Biochemist: The target is a cyclophilin-like fold protein from Vibrio, possibly a single domain of it: MRQAYRFNQWVRCVLVSGVWMFPCIVNAEVNSAGLEENMVKIRFIFDDCSVSGTLKSSASTDDFVRQLPLTLDLQDYANTEKIAYLPNKLTREGAPSGTQSKAGDISYYAPWGNLVIFYKDFGYASGLIKLGQIDDGIHCFISKETNSVTIEKVN

The starting minibinder is: MFEIILGGLEALLEFVEAALEEKKKTGKASKEAIEMAERIFDALADLVYEYFEEKRKAGGNPEFSEERKKIMEVMDKINEKMAELREN

In silico complex, binder last:
Amino acid sequence: MRQAYRFNQWVRCVLVSGVWMFPCIVNAEVNSAGLEENMVKIRFIFDDCSVSGTLKSSASTDDFVRQLPLTLDLQDYANTEKIAYLPNKLTREGAPSGTQSKAGDISYYAPWGNLVIFYKDFGYASGLIKLGQIDDGIHCFISKETNSVTIEKVN
Amino acid sequence: MFEIILGGLEALLEFVEAALEEKKKTGKASKEAIEMAERIFDALADLVYEYFEEKRKAGGNPEFSEERKKIMEVMDKINEKMAELREN
Repeated sequence: MRQAYRFNQWVRCVLVSGVWMFPCIVNAEVNSAGLEENMVKIRFIFDDCSVSGTLKSSASTDDFVRQLPLTLDLQDYANTEKIAYLPNKLTREGAPSGTQSKAGDISYYAPWGNLVIFYKDFGYASGLIKLGQIDDGIHCFISKETNSVTIEKVN
Repeated sequence: MFEIILGGLEALLEFVEAALEEKKKTGKASKEAIEMAERIFDALADLVYEYFEEKRKAGGNPEFSEERKKIMEVMDKINEKMAELREN
């Protein structure tokens, strides 16, 4: 009788701990609400304008942020993007094989080791890793064929 | 090393083109073909990076080389065909 009651008690606790999955869901919501802590704000500084962007935390993004501040020469490629070589490669750890590109994306192209800023939509590319996106000022990238830019972390 | 990388990329392009032709005939892409192409591309991408990194370390400027142009052209074609292959 006492063991049957304890067994039923435990079985009901386990069934009600379909509610026990609530702590995992709540933890996921808390982690989602804390996404701002896993975001990095950056600035691209040109001679006559500036651009703000937001990076999503990842192993690849961490490798990029560790290299900041950087001064790079951006070059236009295919009238869709600006590119510049990074001094050190970014890890591909945990990155998908490729991603679909859109205007405003801040990305890395692993075969060349270059930072990529898309100012027009581009399709899927293998070897492309999205780091984040431009928040404001994208027009600064389009004005000239080659632009010197300083990239820095904000705060 | 350049000839091996370029030959590998050209062979991958042929593989992706063949998979795309099969998709056109059957109406759906092979998931196995996509996964294989992506694995091969990743391996070749690592070789491309290391090859040009060695050129940079040796004092070269690979950004403006004919070798880079040739590899970029084949990789761009691969990515174009991969995009078509992955399209539902």

Structural biologist: All structures here are computer models, and all binding effects are predicted from them rather than measured.

Biochemist: Take the binder's aspartate 42 to tryptophan and tyrosine 49 to arginine. How does this mutant compare with the starting design, our parent?

Structural biologist: It is predicted to bind far more weakly, with no reliable pose. In the parent's second helix, Asp42 forms a salt bridge with the target's Arg92, while Tyr49 lies against the target's Lys89 and Gly113. Arginine might repel that lysine, but either replacement could be responsible.

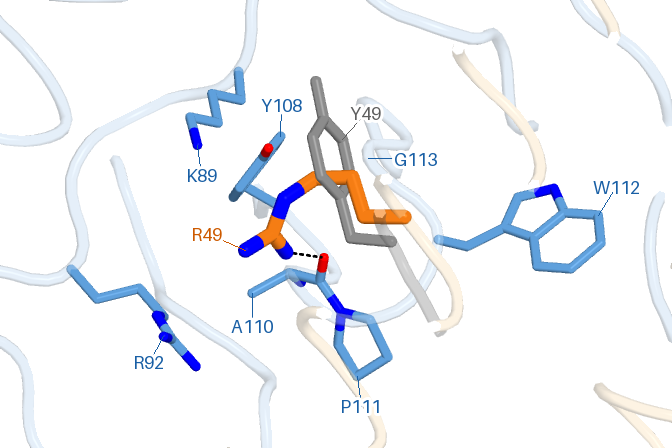
Tyrosine 49 to arginine near Lys89, Pro111 and Gly113, with the old side chain gray, the new one orange and target residues blue. Each close-up shows one of several predicted models, with close polar atoms joined by dashes; the text counts only contacts that most of the models share.

Biochemist: Suppose I claim that arginine 56 to methionine with methionine 72 to phenylalanine makes a better binder. Do you agree?

Structural biologist: I disagree; predicted binding is far worse, and the placement uncertain. Arg56 normally rests on the target's Tyr85, and Met72, in the third helix, on its Tyr77 and Trp112. Those rings may prefer a cation at 56 or a flexible chain at 72.

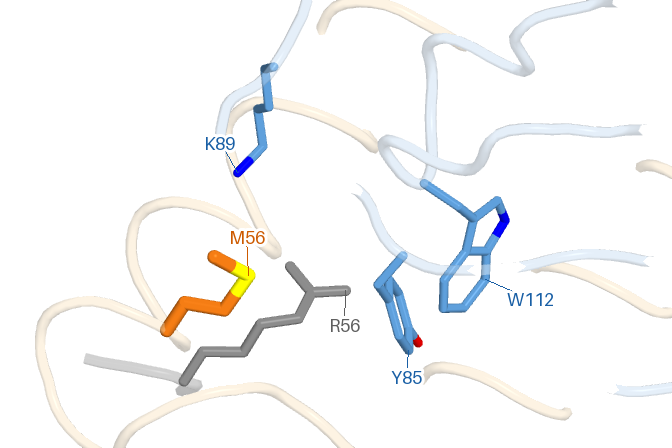
Arginine 56 to methionine near the target's Tyr85 and Trp112.

Biochemist: Would glutamate 38 to leucine with arginine 56 to alanine mature affinity?

Structural biologist: No, predicted affinity erodes sharply, and no convincing complex emerges. Leucine cannot make Glu38's hydrogen bond to the target's Tyr124, and alanine is probably too short to reach its Tyr85.

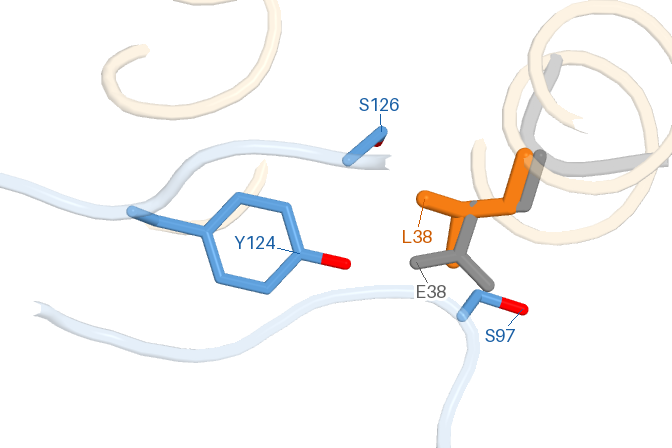
Glutamate 38 to leucine, overlaid on the parent's pose, near the target's Ser97 and Tyr124.

Biochemist: Do aspartate 46 to asparagine, arginine 68 to tyrosine and arginine 86 to glutamate undermine the parent?

Structural biologist: Yes, severely in the prediction, which leaves the pose unresolved. The parent's Asp46 only grazes the target's Arg92. Arg68 hydrogen-bonds to the target's Tyr85 and touches Trp112, while Arg86 leans on Tyr124. With three charges altered together, I can't single out one.

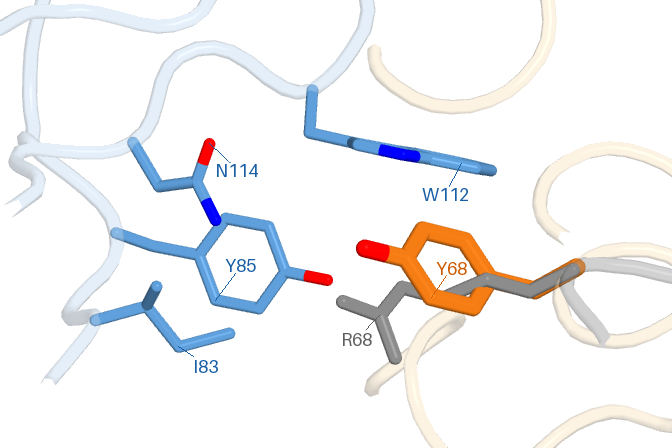
Arginine 68 to tyrosine, overlaid on the parent's pose, near the target's Tyr85 and Trp112.

Biochemist: How does binding compare after aspartate 42 to leucine and methionine 72 to arginine?

Structural biologist: It is predicted to be tighter, so this becomes the parent. Leu42 trades the salt bridge for packing against the target's Arg92 and Ser97. Arg72 still touches the target's Tyr77 and Trp112, where a positive charge may suit the aromatic faces. The gain comes despite the binder losing Phe41's contact and Tyr49's backbone hydrogen bond with the target's Pro111.

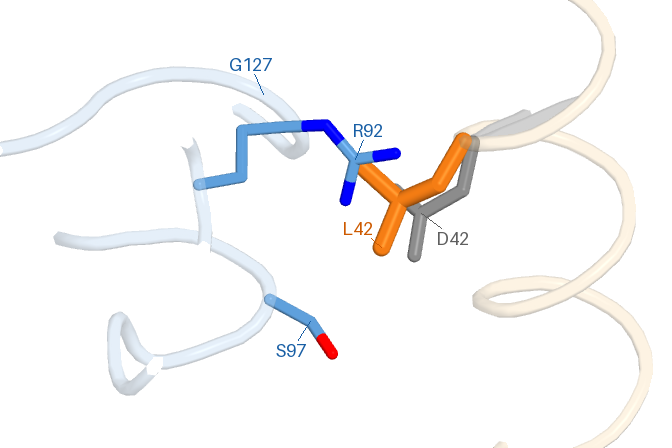
Aspartate 42 to leucine near the target's Arg92 and Ser97.

Biochemist: My claim is that arginine 72 to lysine with arginine 86 to lysine binds better. Agreed?

Structural biologist: Agreed, as a prediction, and both lysines carry forward. Lys72 keeps the packing and adds a hydrogen bond to the target's Tyr77, while Lys86 stays on its Tyr124. The new bond may help, although Glu38 loses one to the target's Ser126.

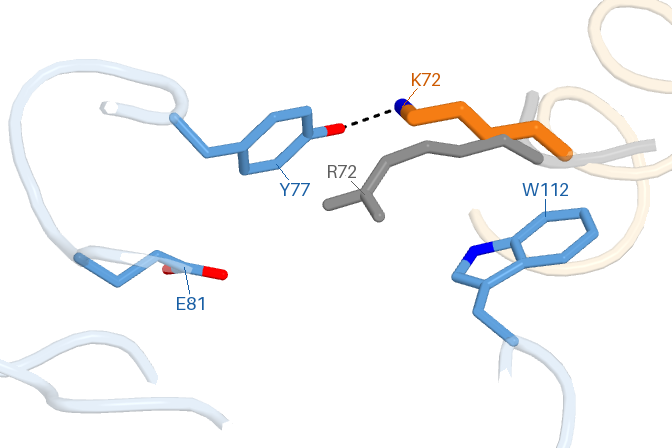
Arginine 72 to lysine near the target's Tyr77 and Trp112.

Biochemist: Are arginine 68 to histidine, isoleucine 71 to alanine and methionine 75 to leucine affinity-maturing together?

Structural biologist: Yes, computed affinity improves, making this the parent. His68 stays on the target's Trp112, Ala71 largely withdraws from it, and Leu75 keeps both Pro111 and Trp112. Elsewhere, the binder's Phe41 regains Pro111, Tyr49 reaches Trp112 and Glu63 meets Tyr85, though Glu53 loses a hydrogen bond to that tyrosine. Smaller side chains may let the helices settle around this target loop.

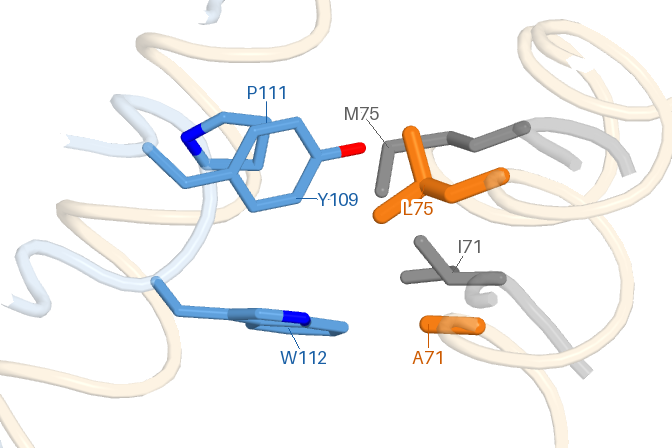
Methionine 75 to leucine and isoleucine 71 to alanine near the target's Pro111 and Trp112.

Biochemist: Do glutamate 38 to glutamine, valine 48 to alanine and aspartate 76 to threonine undercut the parent?

Structural biologist: Yes, predicted binding falls steeply. Gln38 preserves the hydrogen bond to the target's Tyr124, but Ala48 only brushes Pro111 and Trp112, which valine packed against. Thr76 loses aspartate's hydrogen bond to the target's Tyr77 and makes no lasting contact.

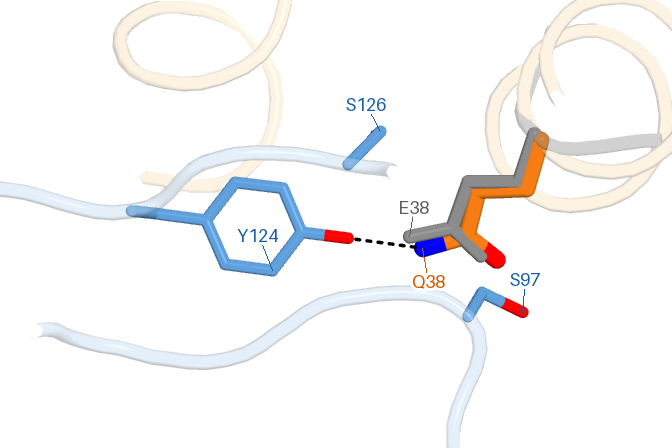
Glutamate 38 to glutamine near the target's Ser97 and Tyr124.

Biochemist: Describe the mutant with valine 48 to isoleucine and lysine 72 to arginine.

Structural biologist: It is expected to bind about as the parent does, so the parent stays. Ile48 covers the same target residues, Pro111 and Trp112. Arg72 keeps its packing without the hydrogen bond to the target's Tyr77, suggesting that bond is dispensable here.

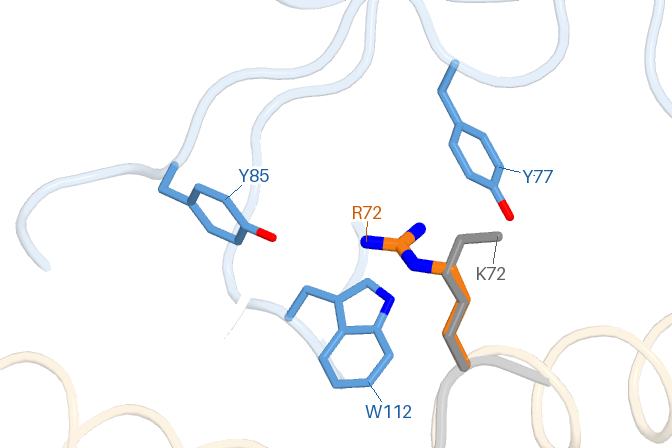
Lysine 72 to arginine, with the parent overlaid on the new pose, near the target's Tyr77 and Trp112.

Biochemist: I claim valine 48 to isoleucine with glutamate 63 to glutamine is a better binder. Do you agree?

Structural biologist: I disagree; the prediction is about equal. Isoleucine again finds no new partner. Gln63, in the binder's loop, packs on the target's Tyr85 as glutamate does, so that contact apparently needs no charge.

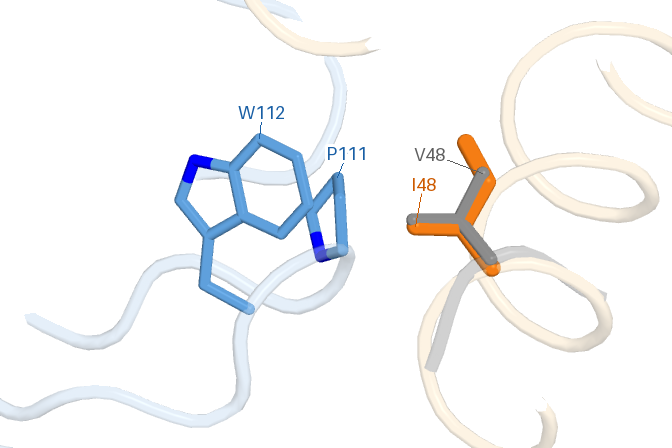
Valine 48 to isoleucine near the target's Pro111 and Trp112.

Biochemist: Would glutamate 38 to glutamine, valine 48 to alanine and histidine 68 to phenylalanine mature affinity?

Structural biologist: No, modelled affinity stays roughly flat. Gln38 and Ala48 behave as before, Phe68 takes histidine's place on the target's Trp112, and Leu75 gains its Tyr109. This implicates the loss of Asp76 in the earlier drop with Gln38 and Ala48, unless phenylalanine is compensating here.

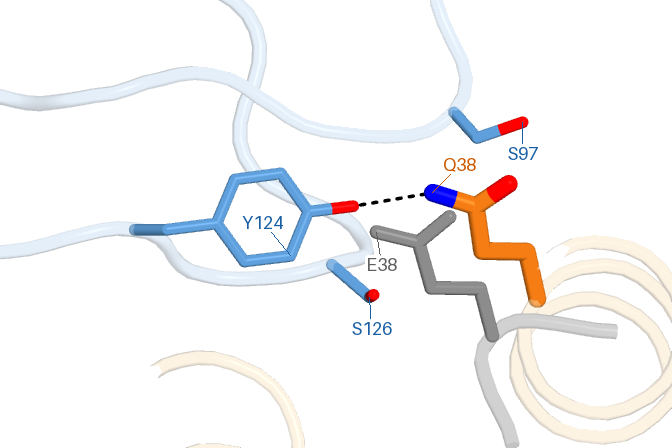
Glutamate 38 to glutamine near the target's Ser97, Tyr124 and Ser126.

Biochemist: Does glutamate 38 to leucine with arginine 56 to methionine undermine the parent?

Structural biologist: Yes, it is predicted to be far weaker, without a dependable pose. Unlike glutamine, leucine cannot hydrogen-bond to the target's Tyr124, and methionine removes the charge beside its Tyr85. Neither replacement appears alone, so their shares are unclear.

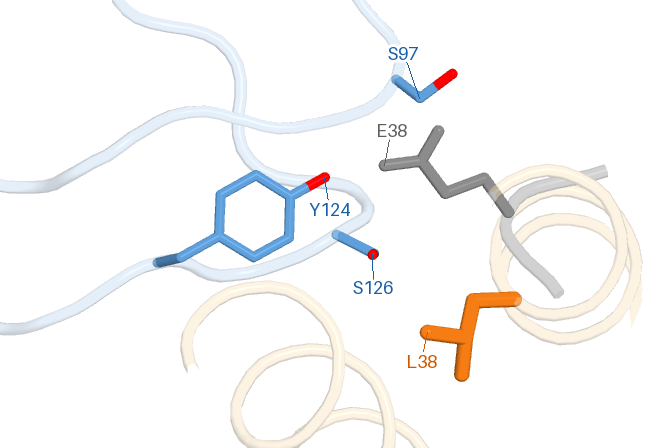
Glutamate 38 to leucine, overlaid on the parent's pose, near the target's Tyr124 and Ser126.

Biochemist: How does phenylalanine 41 to leucine with lysine 86 to arginine compare?

Structural biologist: Computed binding is much weaker. Leu41 keeps the target's Ser126 but loses Pro111, while Arg86 stays on Tyr124. The binder's Tyr49 and Arg56 also leave Trp112 and Tyr85, and Asn79 stops packing on Ser126, although Glu38 gains a hydrogen bond there. Earlier parents carried Arg86, so I suspect the missing ring.

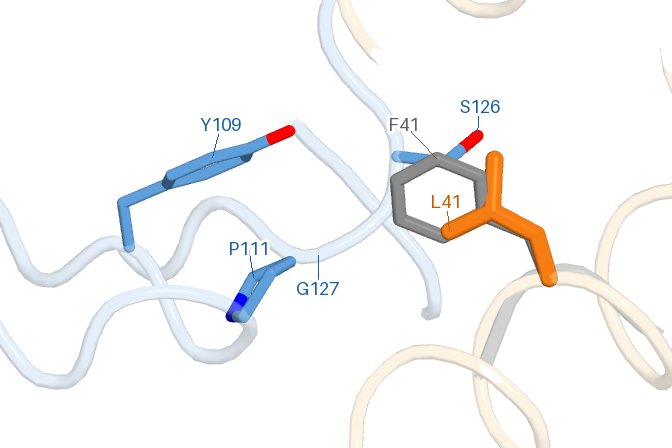
Phenylalanine 41 to leucine near the target's Pro111 and Ser126.

Biochemist: Say I claim glutamate 38 to aspartate with leucine 42 to phenylalanine binds better. Agreed?

Structural biologist: No, it is predicted to bind worse. The shorter Asp38 hydrogen-bonds to the target's Ser97 instead of Tyr124, and Phe42 adds contact with its Gly127. Other contacts form nearby, but Leu75 loses the target's Pro111 and Asp76 its bond to Tyr77, perhaps because the binder shifts.

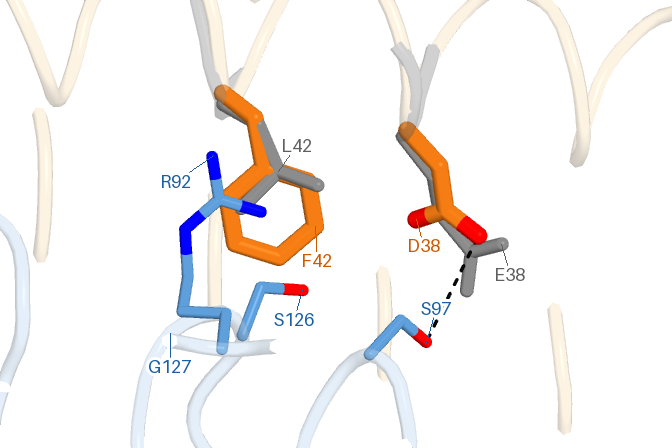
Leucine 42 to phenylalanine and glutamate 38 to aspartate, with the parent overlaid on the new pose, near the target's Arg92, Ser97 and Gly127.

Biochemist: Would phenylalanine 41 to glutamate, glutamate 50 to asparagine and arginine 56 to methionine mature affinity?

Structural biologist: No, predicted affinity collapses, and the pose is uncertain. Glu41 would put a charge against the target's nonpolar Pro111, Asn50 cannot keep the salt bridge to its Lys89, and the arginine on Tyr85 is gone. Any of these could contribute.

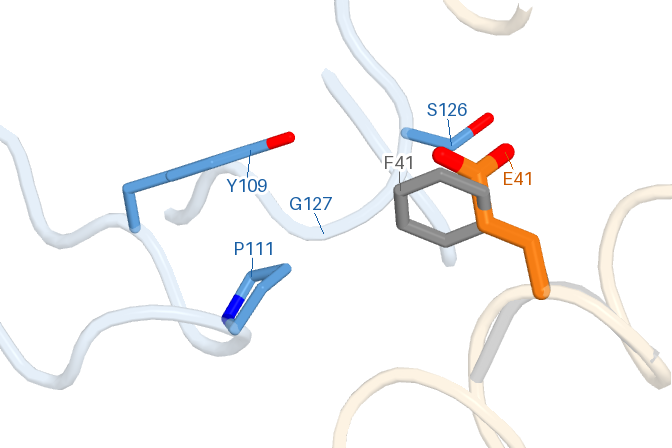
Phenylalanine 41 to glutamate, overlaid on the parent's pose, near the target's Pro111 and Ser126.

Biochemist: Do lysine 70 to alanine and leucine 75 to methionine undercut the parent?

Structural biologist: Yes, modelled binding weakens. Position 70 makes no persistent target contact either way. Met75 adds the target's Tyr109 to Pro111 and Trp112, while Asn79 stops packing on Ser126. These contacts don't clearly explain the decline.

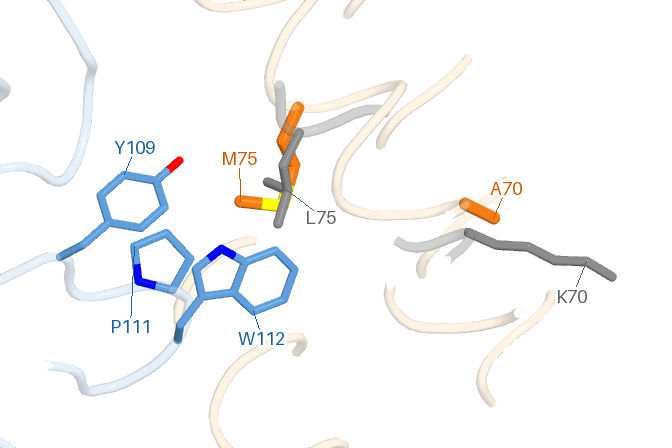
Leucine 75 to methionine and lysine 70 to alanine near the target's Tyr109, Pro111 and Trp112.

Biochemist: Describe binding with leucine 42 to methionine and glutamate 63 to aspartate.

Structural biologist: It is predicted to be weaker. Met42 keeps the target's Arg92 but swaps Ser97 for Gly127, and Asp63 adds a hydrogen bond to its Tyr85. Leucine's compact branch may fit better, though the replacements can't be separated.

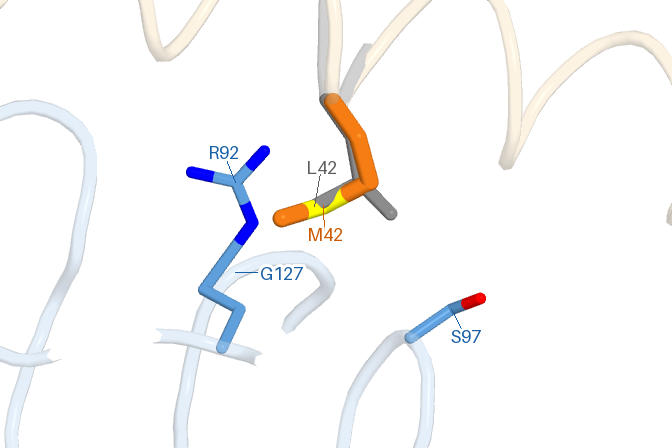
Leucine 42 to methionine near the target's Arg92, Ser97 and Gly127.

Biochemist: Which design is best overall?

Structural biologist: The one carrying Leu42, His68, Ala71, Lys72, Leu75 and Lys86. It has a confidently modelled interface and is predicted to bind far better than the start: MFEIILGGLEALLEFVEAALEEKKKTGKASKEAIEMAERIFLALADLVYEYFEEKRKAGGNPEFSEEHKKAKEVLDKINEKMAELKEN

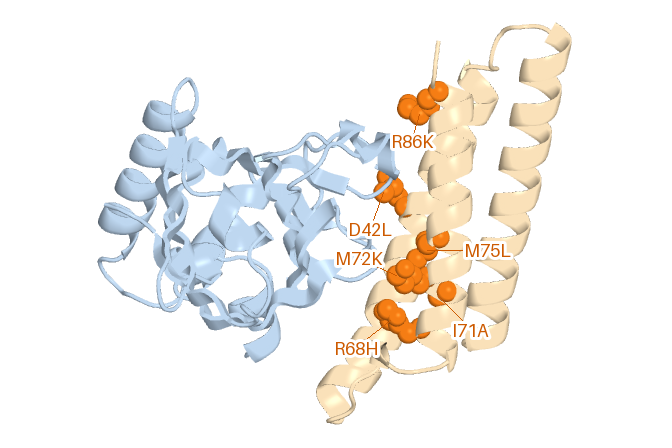
The final complex, with the target pale blue, the binder pale orange and side chains differing from the start as orange spheres.

Biochemist: What does this target want from a binder?

Structural biologist: The predictions favor enclosing its Pro111 and Trp112 with the binder's aromatic Phe41, Tyr49 and Phe52, compact Leu75, a small or branched nonpolar residue at 48, and histidine or phenylalanine at 68. They also favor leucine at 42 against the target's Arg92, and lysine or arginine at 72 against its Tyr77 and Trp112.

Around that core, the favored design hydrogen-bonds to target tyrosines: glutamate or glutamine at 38 to Tyr124, Asp76 to Tyr77, and Asn79 to Tyr109. The binder's Asp46 and Glu50 pair with the target's Arg92 and Lys89, and its Arg56 rests on Tyr85.

Avoid replacing Phe41, Arg56 or Asp76, putting leucine or aspartate at 38, or enlarging Leu42. Each accompanies weaker predicted binding, though always alongside other replacements.